Mutating a minibinder against ClpC1

The target is the ATP-dependent Clp protease ATP-binding subunit ClpC1 from Posidoniimonas polymericola, possibly just one domain of it: MVKPEKMTDRSRRVLAMAGEEANARGADAVEPQHLLLGLLRDQGLAQCALGNAAGLDYEKYSATLPHPNDQGGPQRELPFSEQSQSALDAAIEELSPLGHNYVGTEHLLLGLARESGGAESLDLASLGTSFSEIRAEVYGILGHDVPQ

The starting design is a 93-residue minibinder: MSEESKKKVKEILEKLKEFKKEKEEKNGFVDEDDLLDFLVKLVPGISLEEKKYLAKELYKLGYKFLSQTVFKRAARKAGKSITHEEFKKEMKN

Computed backbone of the complex, before any changes:
């Protein structure tokens, strides 16, 4: 079983970048849109899946959000909102179907996409995609055509 | 493509295979992002044609994420934006 803190270094950086995005916008918590921005900044597997599913990149997504009011202050350590925590919990649940024992950026993306659709959450349909499409891309990239 | 070029790509693939094995042994897992971080250190210094060949070989081996990243980067450097559909068609040639 994966220990509670067995996130990849890249996943930790995604969460840190989400915090930066929240701070830059003056938020009091890390929200799902900040998590998505972090995933898009990472430019790894999760960004690739989002690009394939929706043509999405950091510049395109950030343009759909209010511009940050960069206040120049120090980075605050922000809590995850209820919706973001739900996405992180769902990410952990996504390990089992893949047979993984670590939390990677692909799992963060799956959790975020699975828990979208609430009133204060991401609207995947407005981004031109869905959980089904994102999951298909993640599974396809991981296709498990990886040779041993 | 020359035999020398194919040999360069083969050596890169062998180094990737060795890296994957070492990470699995050390950490008990390896993810595609770790493989990408390693691979991008090896591709500066090979030609655009060699990168295209590398992408095709990666695709055949099941490294679809690495394949599309290498291919789309090479295309972007040549001034082209490649759709995912165009990428898939190219890999099947």
């Amino acid at each position: 079983m994966v220990k509670p803190e067995k996130m990849t270094d890249r996943s930790r950086r995604v969460l840190a970048m989400a915090g930066e995005e929240a701070n830059a916008r003056g938020a009091d918590a890390v929200e799902p849109q900040h998590l998505l921005l972090g995933l898009l900044r990472d430019q790894g597997l999760a960004q690739c899946a989002l690009g394939n599913a929706a043509g999405l990149d950091y510049e395109k997504y950030s343009a759909t959000l209010p511009h940050p009011n960069d206040q120049g202050g120090p980075q605050r350590e922000l809590p995850f909102s209820e919706q973001s925590q739900s996405a992180l919990d769902a990410a952990i649940e996504e390990l089992s179907p893949l047979g993984h024992n670590y939390v990677g950026t692909e799992h963060l993306l799956l959790g975020l996409a699975r828990e979208s659709g609430g009133a204060e959450s991401l609207d995947l349909a407005s981004l031109g995609t869905s959980f089904s499409e994102i999951r298909a891309e993640v599974y396809g990239i991981l296709g498990h055509d990886v040779p041993q | 493509m020359s035999e020398e070029s194919k040999k360069k790509v083969k050596e890169i693939l062998e180094k990737l295979k060795e890296f994957k094995k070492e990470k699995e042994e050390k950490n008990g897992f390896v993810d595609e992002d770790d493989l990408l971080d390693f691979l991008v250190k090896l591709v500066p210094g090979i030609s655009l044609e060699e990168k295209k060949y590398l992408a095709k070989e990666l695709y055949k081996l099941g490294y679809k994420f690495l394949s599309q990243t290498v291919f789309k980067r090479a295309a972007r450097k040549a001034g082209k934006s490649i759709t995912h559909e165009e990428f898939k068609k190219e890999m099947k040639n």

The target's site includes helical residues such as R10, R13, L45, C48, N52, T105, E106, I141 and D145, and loop residues such as T8, G44 and Y102. All structures here are computed, and designs are judged by predicted interface scores, not measured affinities.

Round 1 introduces E32D in the binder's second helix and F65L in its fourth. The start has no reliable pose, so neither old residue has known contacts. The pair scores above the start and becomes the running best. L65 packs on the target's L45 and C48, while D32 grazes L45, I141 and L142. Leucine may fit this nonpolar patch better than phenylalanine, though neither mutation is tested alone.

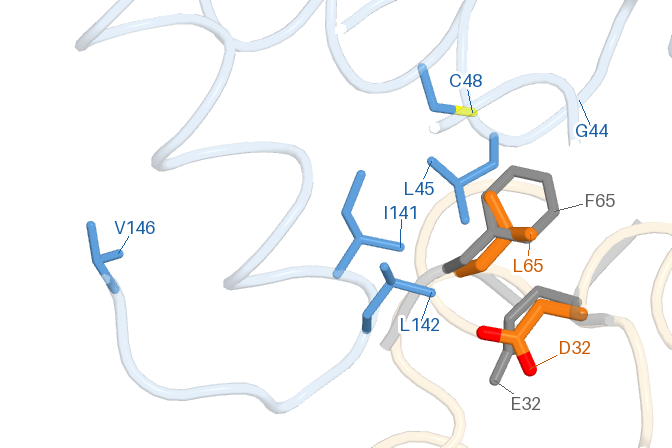
F65L and E32D near the target's L45, C48 and I141, with old side chains gray, new ones orange and target residues blue. The close-ups each come from a single predicted structure, whose polar contacts are dashed; some don't hold up in repeat predictions, and the text doesn't count them.

Round 2 combines D31G and Q68D. The binder's loop residue D31 lies near the target's similarly charged E106, and Q68, in the fourth helix, packs on C48 and hydrogen-bonds to N52. The variant is inferior by the score and has no dependable pose. Aspartate may be too short to replace glutamine, or glycine may loosen the loop.

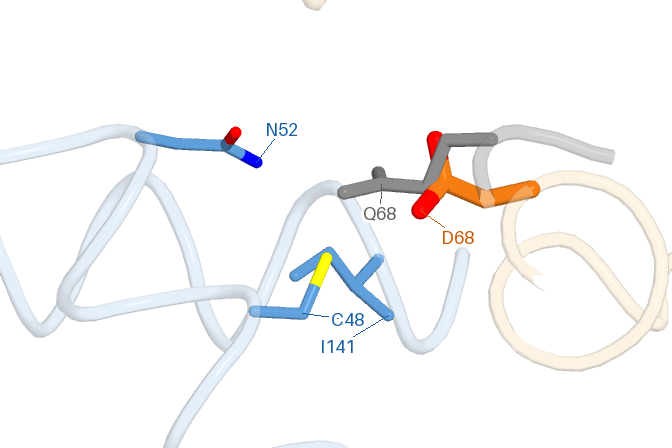
Q68D beside the target's C48 and N52.

Round 3 pairs L36V, in the second helix, with the reversal L65F. L36 brushes the target's Q43 and G44, and L65 rests on L45 and C48. This scores below the running best, with placement uncertain again. That fits a preference for leucine at 65, although valine could also be responsible.

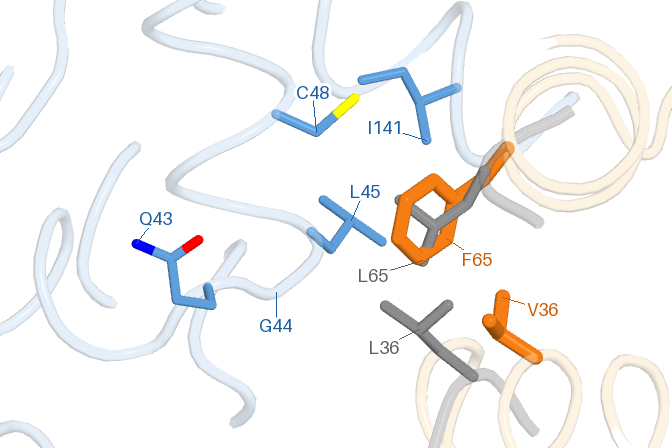
L65F and L36V with the target's Q43, G44, L45 and C48.

Round 4 makes Q68S alone, replacing the glutamine that meets the target's C48 and N52. It scores far below the running best and cannot be placed confidently. Serine can hydrogen-bond, but probably lacks the reach to do so here.

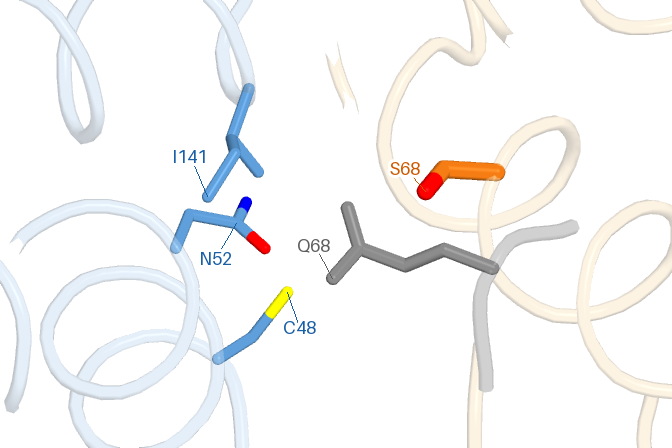
Q68S next to the target's C48 and N52.

Round 5 tries D33W in the second helix. D33 packs and forms a salt bridge with the target's R10, and hydrogen-bonds to T105 and the L45 backbone, despite the acidic D42 and E106 nearby. Tryptophan is inferior by the score, and no clear pose emerges. A bulky ring presumably cannot reproduce that polar network.

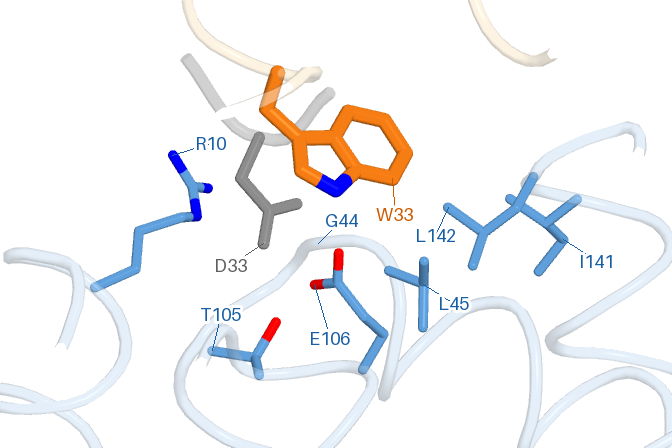
D33W among the target's R10, L45, T105 and E106.

Round 6 makes D37L one turn further along, where the binder's aspartate also forms a salt bridge with the target's R10. The score falls far below that of the running best, and the pose becomes unreliable. Leucine has no charge to offer arginine, which likely explains the loss.

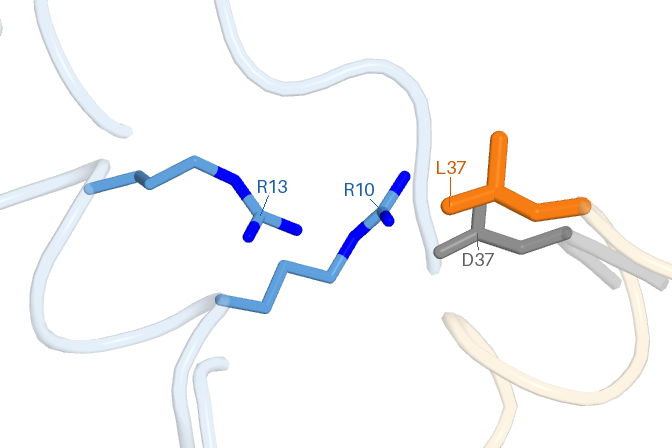
D37L laid onto the earlier design's pose, with the target's R10 and R13.

Round 7 joins D33S to K72L. D33 engages the target's R10, T105 and L45, while K72, in the fourth helix, hydrogen-bonds to N52. The result is far inferior by the score, with no trustworthy placement. Serine loses the charge and leucine the hydrogen-bonding group, and either could matter.

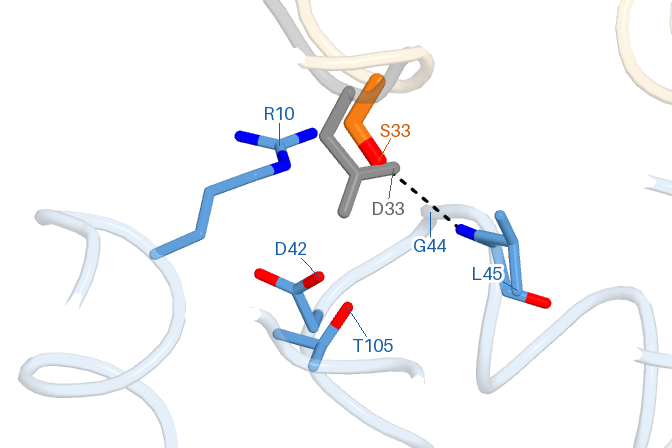
D33S near the target's R10, L45 and T105.

In round 8, F29G removes a loop side chain that packs on the target's Y102, and D33A trims the aspartate beside R10 and T105. Together they score far below the running best and leave the pose unresolved. Losing ring packing and polar contacts at once is a plausible cause.

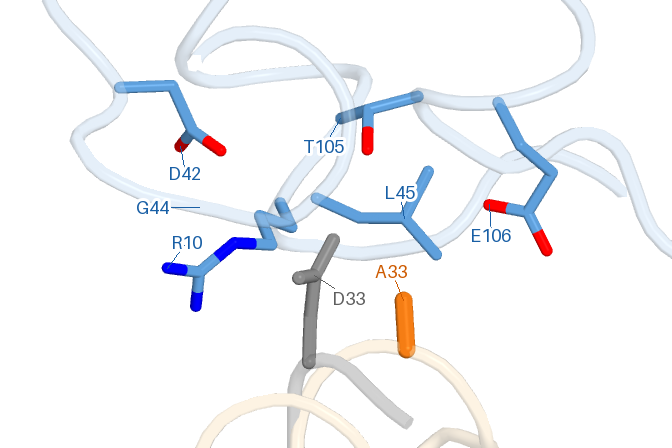
D33A with the target's R10, T105 and E106.

Round 9 tests L65S with K72L, altering the binder's contacts to the target's L45 and C48 and to N52, respectively. This design is far inferior by the score and lacks a convincing pose. A small polar serine probably covers the nonpolar patch poorly, though K72L may contribute.

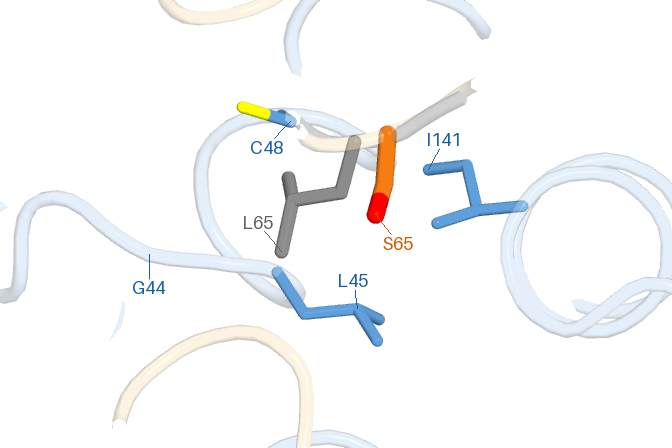
L65S laid onto the earlier design's pose, beside the target's L45 and C48.

Round 10 combines D33A and L36W, where the old residues engage the target's R10 and T105 and skim Q43 and G44, respectively. It scores far below the running best, with no settled pose. Tryptophan might crowd the loop, but the missing aspartate could suffice.

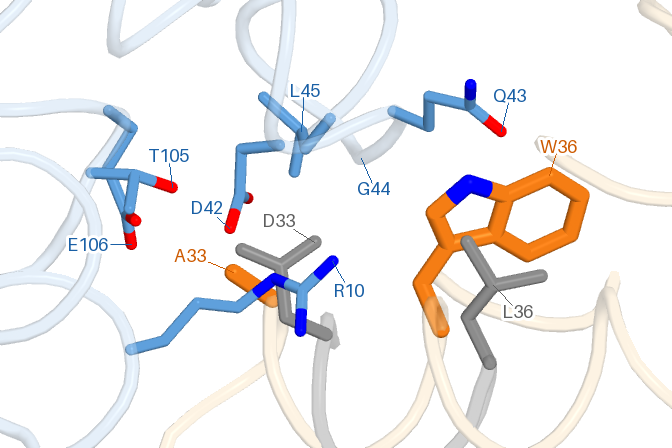
D33A and L36W near the target's R10, Q43, G44 and T105.

Round 11 makes D31S, changing the loop aspartate near the target's E106. The mutant is far superior by the score and becomes the running best. S31 packs on Y102, and the binder's K64 gains contact with I141, although D33 loses its salt bridge to R10. Relief of charge repulsion seems likely. Glycine also removed that charge in round 2, but came with Q68D and had no side chain to pack.

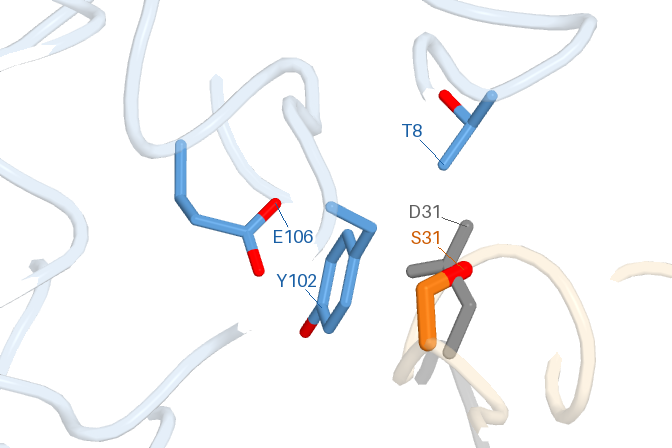
D31S with the target's T8, Y102 and E106.

Round 12 applies D33W and H84S. D33 still packs on the target's R10 and hydrogen-bonds to T105 and the L45 backbone; H84, in the fifth helix, packs and hydrogen-bonds with N52. The pair scores far below the running best, without a dependable pose. Tryptophan already fared poorly alone, so the cost of H84S is unknown.

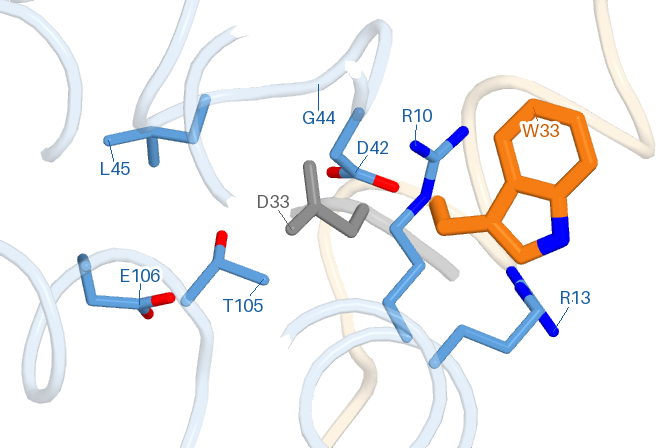
D33W laid onto the earlier design's pose, among the target's R10, T105 and E106.

Round 13 brings L65V and R73Y, both in the fourth helix. L65 sits on the target's L45 and C48, whereas R73 only grazes Q43. The variant is far inferior by the score, and its placement is uncertain. Valine is shorter and less suited to helices, which may matter, but tyrosine's part cannot be separated.

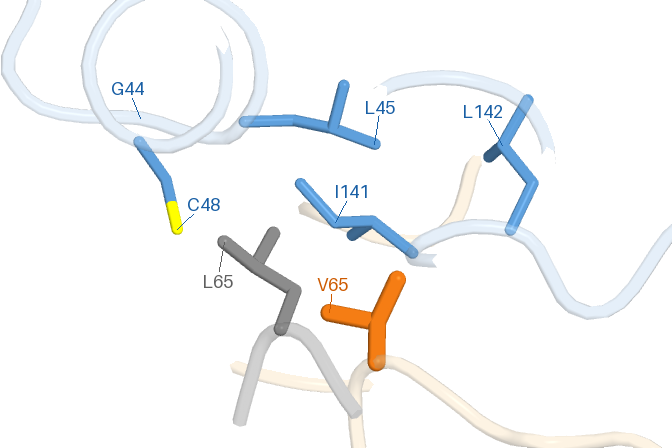
L65V against the target's L45, C48 and I141.

Round 14 couples D37E with L65S, changing the salt bridge partner of the target's R10 and the leucine on L45 and C48. It scores far below the running best, and no reliable pose remains. Since L65S could account for this, glutamate's suitability stays open.

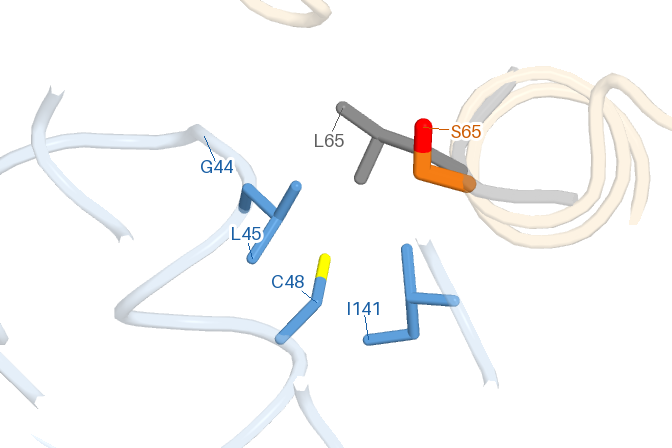
L65S laid onto the earlier design's pose, with the target's G44, L45 and C48.

Round 15 makes Q68E and K72L. Q68 packs on the target's C48 and hydrogen-bonds to N52, which K72 now touches only lightly. The design is inferior by the score. E68 just brushes C48 and N52, and L72 makes no consistent contact. Glutamate keeps the length but cannot donate a hydrogen bond, so the amide may matter too, although two residues changed.

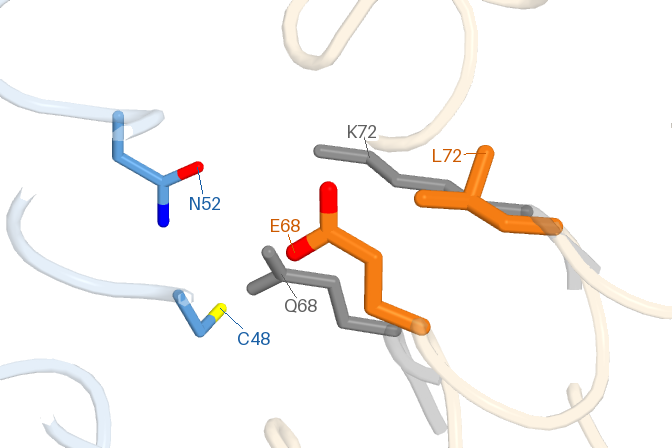
Q68E and K72L beside the target's C48 and N52.

Round 16 introduces F29M and D32I. F29 packs on the target's Y102, and D32 skims L45, I141 and L142. The pair scores above the running best and takes its place. The pose shifts: M29 lies along H100, N101 and Y102, and I32 packs on L45, D145 and V146. The binder's N27 gains a backbone hydrogen bond to N101. D33 gains packing and a hydrogen bond with T8, leaving D42 and the L45 backbone, and K64 leaves I141. Flexible methionine and a nonpolar residue at 32 plausibly both help, but neither is isolated.

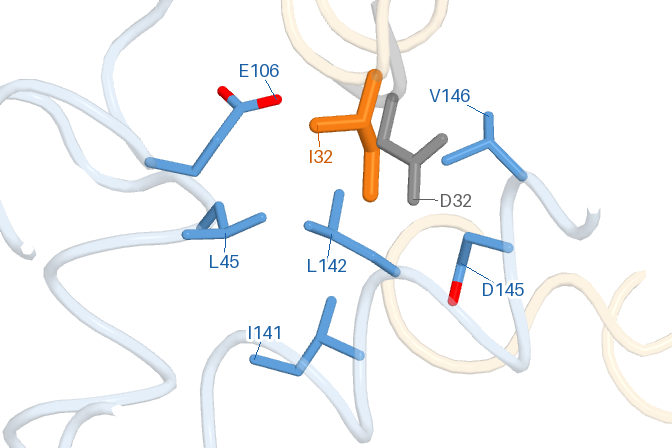
D32I among the target's L45, D145 and V146.

Round 17 tests L36R, where the leucine now packs on the target's R10 and G44. It is far inferior by the score and yields no confident placement. A long positive side chain may crowd this spot and repel R10.

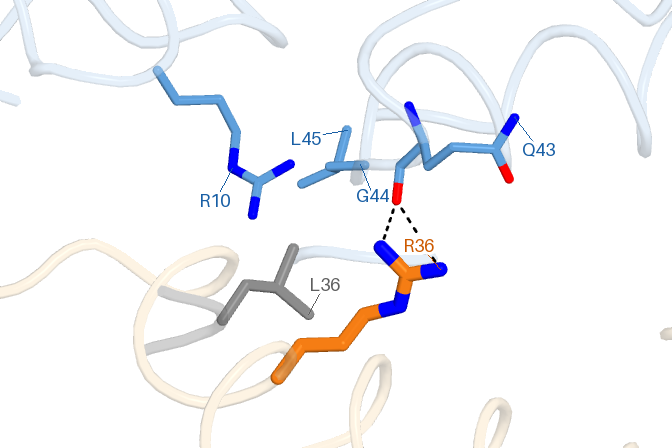
L36R near the target's R10 and G44.

The best design overall comes from round 16, carrying F29M, D31S, E32I and F65L relative to the start. It scores far above the start, with a confidently predicted interface: MSEESKKKVKEILEKLKEFKKEKEEKNGMVSIDDLLDFLVKLVPGISLEEKKYLAKELYKLGYKLLSQTVFKRAARKAGKSITHEEFKKEMKN

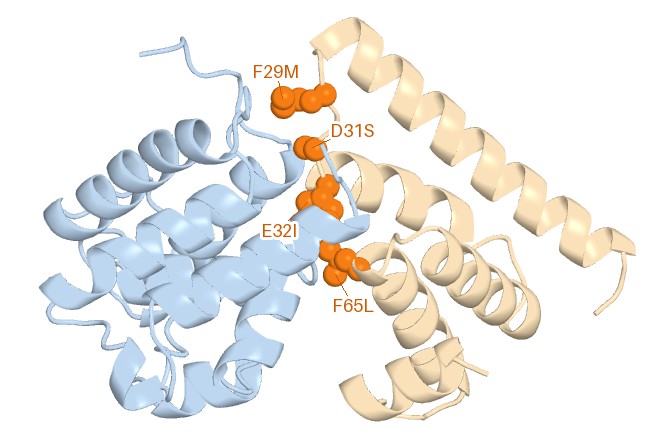
The final complex, with the target pale blue, the binder pale orange and side chains that differ from the start as orange spheres.

The predictions favor a binder that covers the target's nonpolar patch, with leucine at 65 on G44, L45, C48 and I141, and isoleucine at 32 on L45 and V146. Beside them, the backbone of binder residues 64 to 66 hydrogen-bonds to the target's D145. Methionine at 29 and a small neutral serine at 31 suit the target's loop around Y102.

They also favor aspartate at binder position 33, hydrogen-bonding to the target's T8 and T105, and at 37, bridging to R10 and R13, with leucine at 36 against R10 and G44. Glutamine is worth keeping at 68, though its contacts with C48 and N52 are seen only in earlier poses. The clearest things to avoid, by these predictions, are aspartate at 31, tryptophan at 33, arginine at 36, leucine at 37 and serine at 68. Replacements for L65 also score lower, but always alongside another mutation.